The starting design is a 70-residue minibinder that lays its first and third helices against a largely helical face of the acyl carrier protein from Methylobacterium.

Target: MTPPTSTSSRSDRGAVEAAARATFARLVETWGRPDLENPGPEDDVYERLDSFAVVELLLETESEIERTVGRYVPLANESILDSTKSPLRRFQGWIDYVAETVEHG

Starting binder: SSSMSREEREAEFRERLRELLKEAKEAMRSGASEEAKKEIREKAEELMRKYSDLDGPILILARMMLEFLR

Computed backbone of the complex, before any changes:
């Protein structure tokens, strides 16, 4: 009996998602934006952050991910500022974007 | 002299950009003057020139700041 191709596809996805959520929560406090606390998965964050906040979110998330997974994974992508395609249009979309970028980066 | 590895240069760029972002946010909170915006723009442009050899995704962060300060 020959098993199928043995590949390891495990990632630190849970830890990465937790890091992204914790980073966002910390930044909300720093920004003084209680309106952004505990966003629901379908909440549109894109409309509520200015470009400086988006850059700060990217930098701080990259830093926390590097601490979590032990390597630098760039998160910047022009799509993030796209008004229709941005992963920030849904909070869960942002969390998924970070996790998927780490998995494939 | 540039004896640093690419990874070290990327980390250096991110640290300097983080510092510049803090400066920019503080200026905007205090009602940024045109002079303050110009100074921050010039620092961002200098940073991009100094690190122009890095990969495009990393430089996107600085470009995003420049678009906001236009």
């Amino acid at each position: 009996m020959t098993p199928p191709t043995s590949t390891s596809s495990r990632s630190d996805r849970g830890a990465v998602e937790a890091a992204a959520r914790a980073t966002f929560a910390r930044l909300v406090e720093t920004w003084g934006r209680p309106d952004l606390e505990n966003p629901g998965p379908e909440d549109d964050v894109y409309e509520r952050l200015d470009s400086f906040a988006v850059v700060e979110l990217l930098l701080e998330t990259e830093s926390e991910i590097e601490r979590t997974v032990g390597r630098y994974v760039p998160l910047a992508n022009e799509s993030i500022l796209d008004s229709t395609k941005s992963p920030l249009r849904r909070f869960q979309g942002w969390i998924d974007y970070v996790a998927e970028t780490v998995e494939h980066g | 002299s540039s004896s640093m590895s690419r990874e070290e240069r990327e980390a250096e760029f991110r640290e300097r950009l983080r510092e510049l972002l803090k400066e920019a946010k503080e200026a905007m909170r205090s009602g940024a003057s045109e002079e303050a915006k110009k100074e921050i723009r010039e620092k961002a442009e200098e940073l991009m020139r100094k690190y122009s050899d890095l990969d495009g995704p990393i430089l996107i962060l600085a470009r995003m700041m420049l678009e906001f300060l236009r």

The binder's L21, A24, M28, M65, F68 and L69 surround the target's F52, while its L61 and M64 rest on a nonpolar stretch that includes the target's L58. Its R14, R18, K25 and R63 form salt bridges with target glutamates. Every structure and effect on binding here is a computer prediction, not a measurement. Mutations are always in the binder, and each mutant is compared with the incumbent, the best design so far.

## Positions 21 and 64

What happens with L to I at position 21 and M to S at position 64? L21 touches the target's F52, V55 and E56, and M64 its V54, V55, L58 and L81.

Predicted binding is about the same, so the starting design stays. I21 leaves F52 and S64 only grazes L81. New contacts elsewhere, including binder L17 on target L59, may compensate.

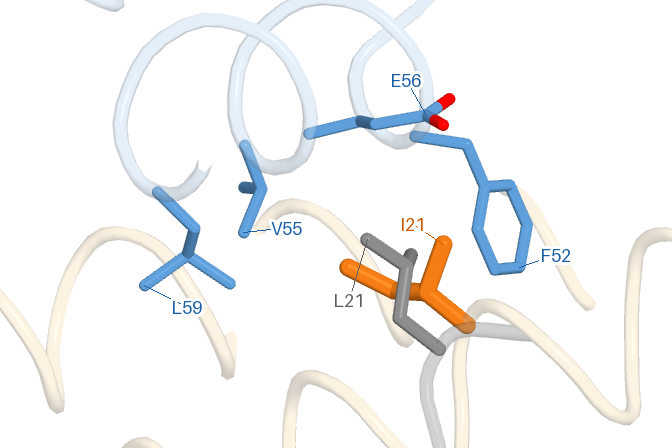
L to I at position 21 near target F52, V55, E56 and L59, with the old side chain gray, the new one orange and target residues blue. Only one of the repeated predictions is pictured each time, with dashes for its possible hydrogen bonds; the discussion ignores those that don't recur across predictions.

## Positions 64 and 68

How about M to L at position 64 with F to D at position 68, where the phenylalanine lies against the target's S51 and F52?

This mutant is expected to be a stronger binder and becomes the incumbent. L64 keeps V55 and L81. D68 hydrogen bonds to the target's S51 side chain and the backbone of S51 and F52, which may outweigh the like charge of nearby D50. Neither mutation can be credited alone.

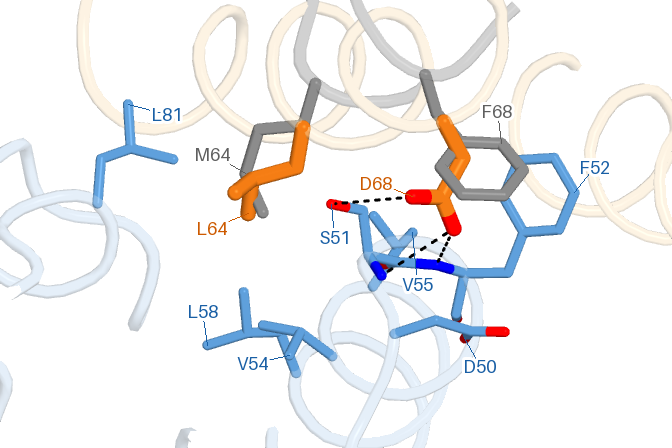
M to L at position 64 and F to D at position 68, with target D50, S51, F52, V55 and L81.

## Positions 25 and 64

K25 pairs with the target's E56, and L64 touches its V55 and L81. What follows from K to R at position 25 and L to A at position 64?

A far stronger binder is expected, and both mutations carry forward. The pose shifts: R25 keeps the salt bridge and reaches the target's T30 and W31, A64 scarcely meets L81, and binder R63 loses its bridge to E78. Longer reach at one site and less bulk at the other may together allow better seating.

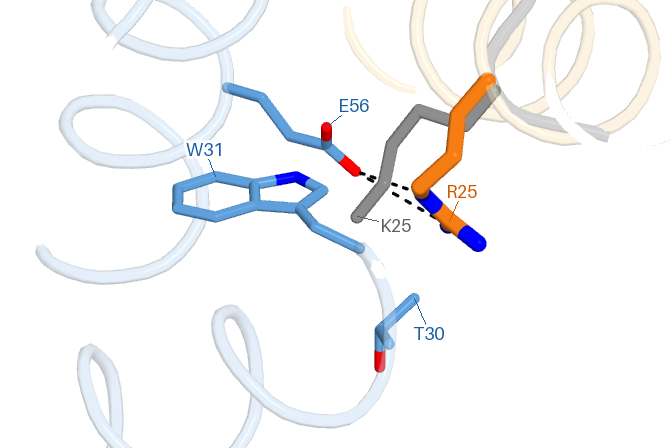
K to R at position 25 with target T30, W31 and E56, the old binder overlaid on the new pose.

## Position 69

L69 rests on the target's F52. What does L to K at position 69 do?

The mutant is expected to be a weaker binder and is dropped. K69 leaves F52 to hydrogen bond with the backbone of target Y46 and L49, while binder L61 loses I80 and L81. The new bonds may not repay that lost packing.

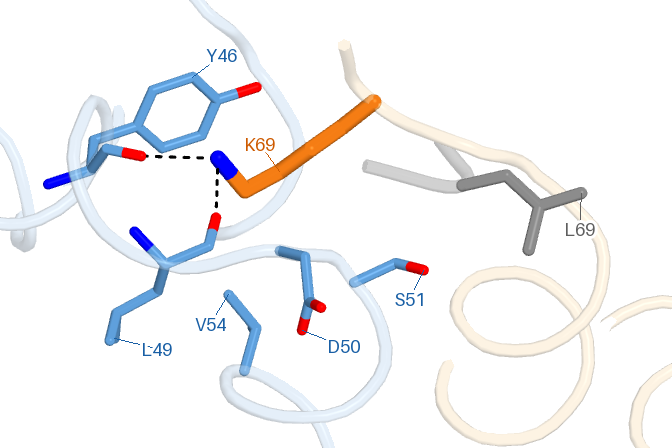
L to K at position 69 with target Y46, L49 and D50, the old binder overlaid on the new pose.

## Position 14

In the incumbent, R14 touches the target's L59, hydrogen bonds to Y72 and pairs with E62. How does R to L at position 14 fare?

It is expected to be a far weaker binder and is set aside. The pose is too uncertain to read contacts from, but leucine can supply neither of arginine's polar interactions.

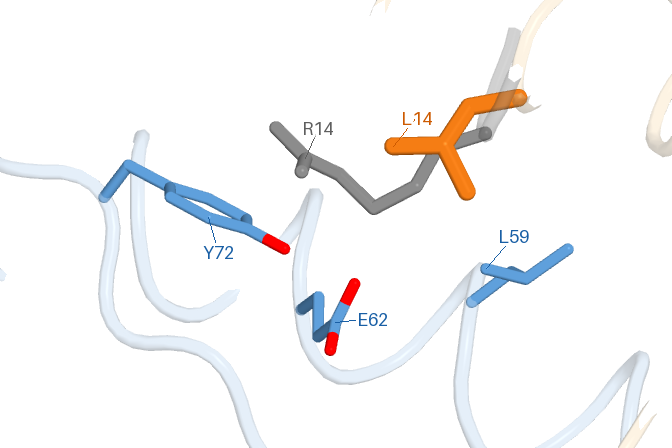
R to L at position 14, with target L59, E62 and Y72.

## Position 24

A24 sits against the target's F52. What comes of A to H at position 24?

We get a new incumbent, expected to be a stronger binder. H24 still touches F52, and binder R18 gains a hydrogen bond to target S63. A ring plausibly covers the phenylalanine better than a methyl group does.

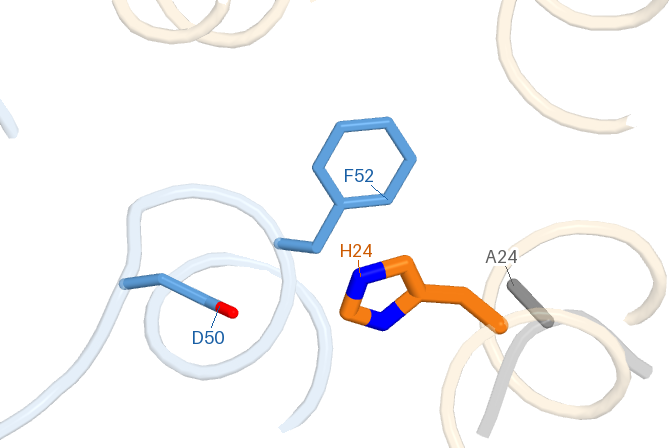
A to H at position 24, with target D50 and F52.

## Positions 21 and 64 again

Where do L to Y at position 21 and A to G at position 64 lead? L21 lies on the target's F52, V55 and E56, and A64 just reaches L81.

The pair is expected to give a weaker binder and is not kept. Y21 trades F52 for L59 and hydrogen bonds to E60, which loses its salt bridge with binder R18. Tyrosine may disturb its neighbors, or glycine may loosen the helix.

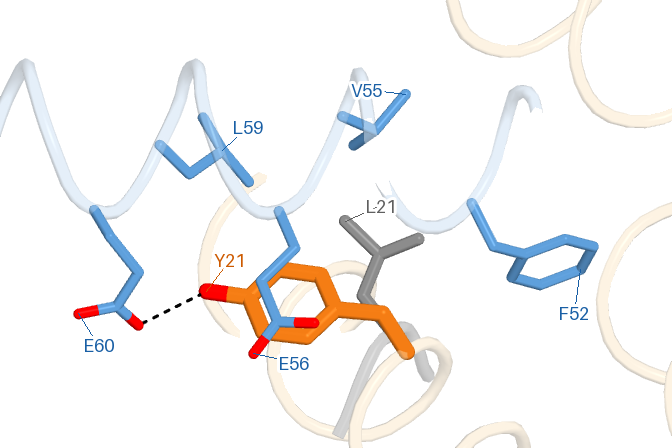
L to Y at position 21, with target F52, V55, E56, L59 and E60.

## Position 61

L61 nestles among the target's V55, A76, I80 and L81. What about its isomer, with L to I at position 61?

A far weaker binder is expected, so leucine stays. I61 picks up the target's L58 but loses I80 and L81. Branching closer to the backbone probably gives the wrong shape for this patch.

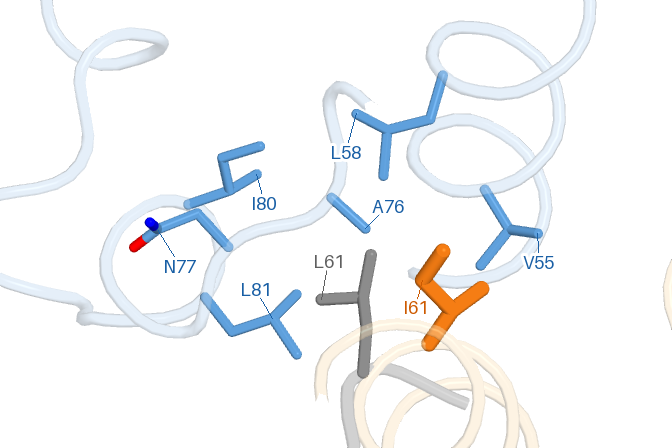
L to I at position 61, with target V55, L58, A76, I80 and L81.

## Positions 18 and 69

R18 touches the target's L59, pairs with E60 and hydrogen bonds to S63, while L69 meets F52. What do R to T at position 18 and L to S at position 69 bring?

Expected binding hardly moves, and the incumbent stands. T18 only brushes L59 and E60, and S69 still touches F52. R18's polar contacts seem dispensable, perhaps because water competes for them, though the two mutations could offset each other.

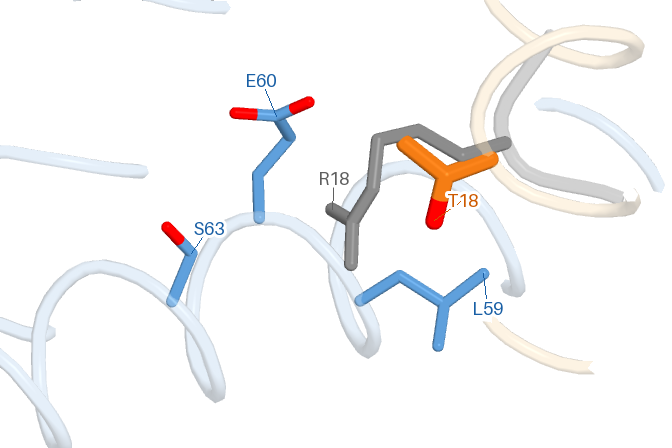
R to T at position 18, with target L59, E60 and S63.

## Positions 14 and 21

What if R to M at position 14 joins L to A at position 21? R14 hydrogen bonds to the target's Y72, and L21 spans F52, V55 and E56.

This mutant is expected to be a far weaker binder and is discarded. M14 touches L59 and Y72 without the hydrogen bond, and A21 misses V55. Either loss could matter, though the first echoes the leucine result at position 14.

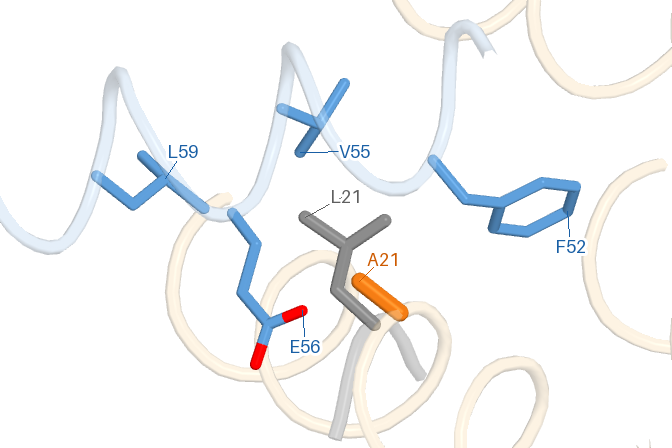
L to A at position 21, with target F52, V55, E56 and L59.

## Positions 21 and 65

M65 lies on the target's S51, F52 and V55, sharing the last two with L21, and makes a backbone hydrogen bond to S51. How do L to F at position 21 and M to Q at position 65 play out?

They are expected to make a far weaker binder, and neither is kept. F21 adds L59, while Q65 retains only a hydrogen bond to S51. Lost nonpolar cover is a likely cause, but binder R14 also loses its packing on Y72.

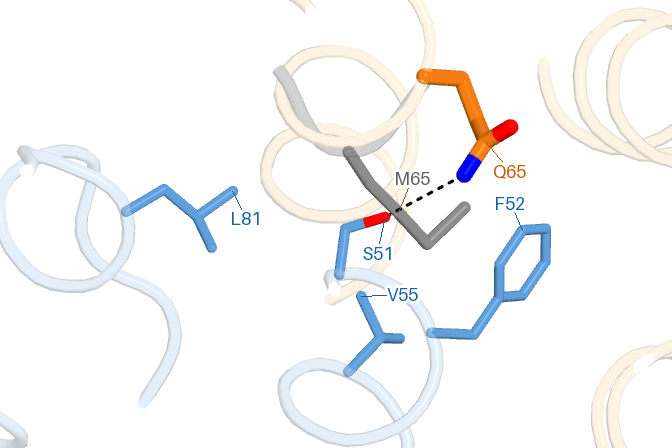
M to Q at position 65, with target S51, F52, V55 and L81.

## Positions 64 and 65

And M to Q at position 65 with A to Y at position 64, where alanine skims the target's L81?

The incumbent holds, as a far weaker binder is expected. Y64 makes little contact despite its size, and Q65 touches S51, V55 and L81 but not F52. Both glutamine mutants lose that packing, though neither isolates its effect.

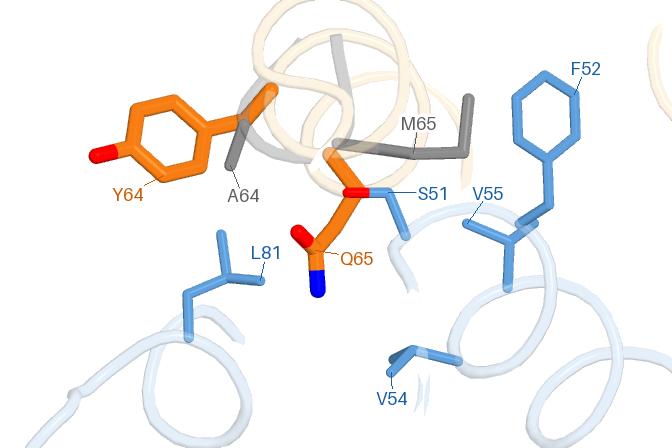
M to Q at position 65 and A to Y at position 64, with target S51, F52, V55 and L81.

## Position 61 again

What does L to F at position 61 do to leucine's patch of target V55, A76, I80 and L81?

The result is expected to be a far weaker binder and is rejected. F61 keeps all those neighbors and adds V54 and L58, so its own contacts do not explain the drop. The ring may displace the helix, since binder D68 loses its packing on S51.

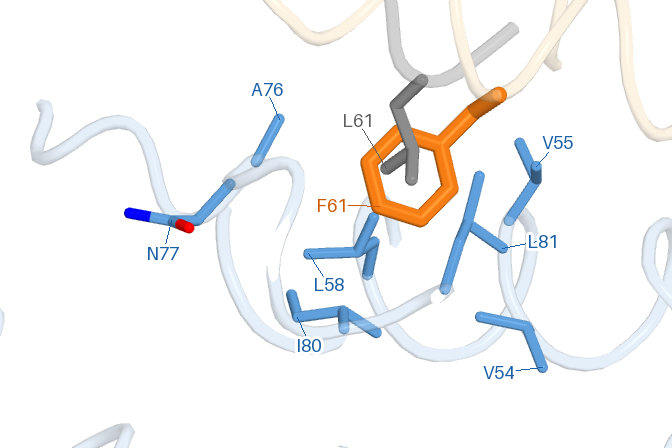
L to F at position 61, with target V54, V55, L58, A76, I80 and L81.

## Positions 20 and 61

L20 only grazes the target's F52. What happens when L to F at position 20 accompanies L to F at position 61?

Again a far weaker binder is expected, and nothing carries forward. F20 settles on F52 while binder M65 loses it. The added ring apparently cannot make up for F61.

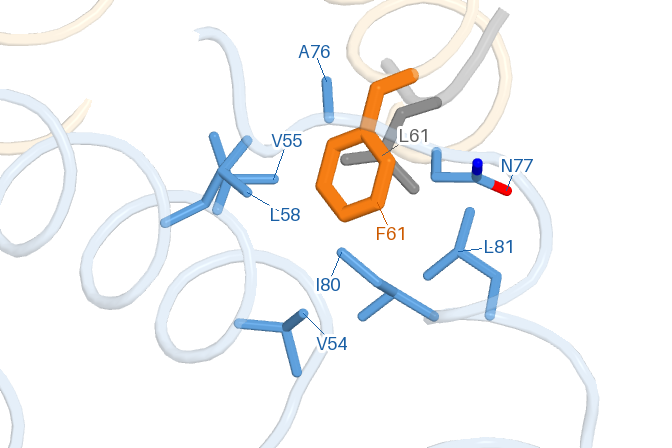
L to F at position 61, with target V54, V55, L58, A76, I80 and L81.

## Position 58

The binder's I58 touches the target's A76. What is the effect of I to M at position 58?

Isoleucine stays, because the mutant is expected to be a weaker binder. M58 also reaches the target's L59, but binder L61 loses V55 and I80. The longer side chain may unseat its neighbor.

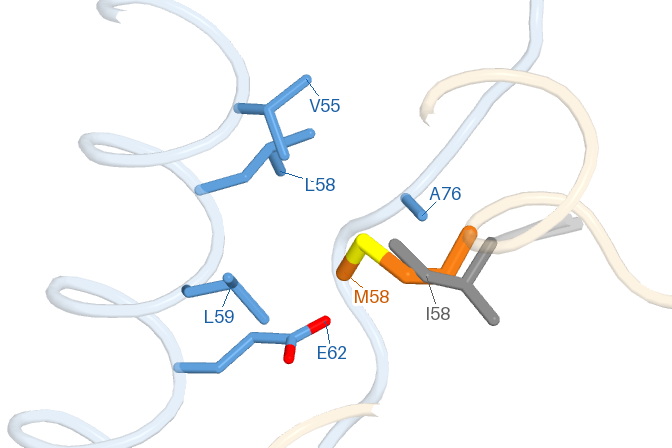
I to M at position 58, with target V55, L59 and A76.

## Position 64

A64 has only a glancing contact with the target's L81. What about A to V at position 64?

This is expected to be a far weaker binder and is not adopted. V64 packs against L81, but binder M65 loses its backbone hydrogen bond to S51. Larger residues fit the earlier pose, but this one seems to leave little room. Valine also favors helices less than alanine does.

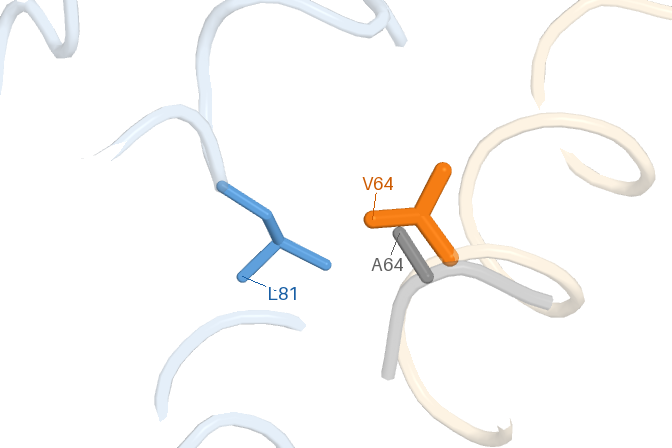
A to V at position 64, with target L81.

## What this target wants

The best design carries H24, R25, A64 and D68. It has a confidently modelled interface and is expected to be a far stronger binder than the start.

Final binder: SSSMSREEREAEFRERLRELLKEHREAMRSGASEEAKKEIREKAEELMRKYSDLDGPILILARAMLEDLR

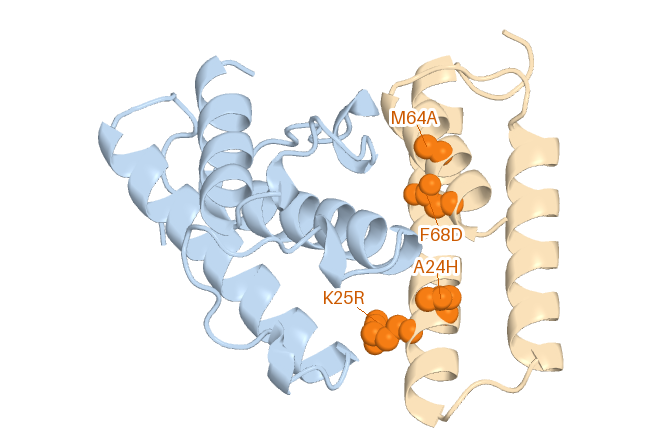
The final complex, with the target pale blue, the binder pale orange and side chains that differ from the start as orange spheres.

The predictions favor a binder that covers the target's F52 with L21, H24 and M65, and fits L61 among its V55, A76, I80 and L81, with I58 alongside. At the edges they favor R14 against the target's Y72, R25 reaching E56, T30 and W31, and D68 beside S51. The evidence for L21, R25, M65 and D68 comes only from paired mutations. Binder position 18 appears more tolerant, as does 69, though not of lysine.

They argue against nonpolar replacements for R14, isoleucine or phenylalanine at 61, methionine at 58 and, in this pose, going beyond alanine at 64. On this surface, a side chain that touches more of the target often fares worse in the predictions than one that leaves its neighbors seated.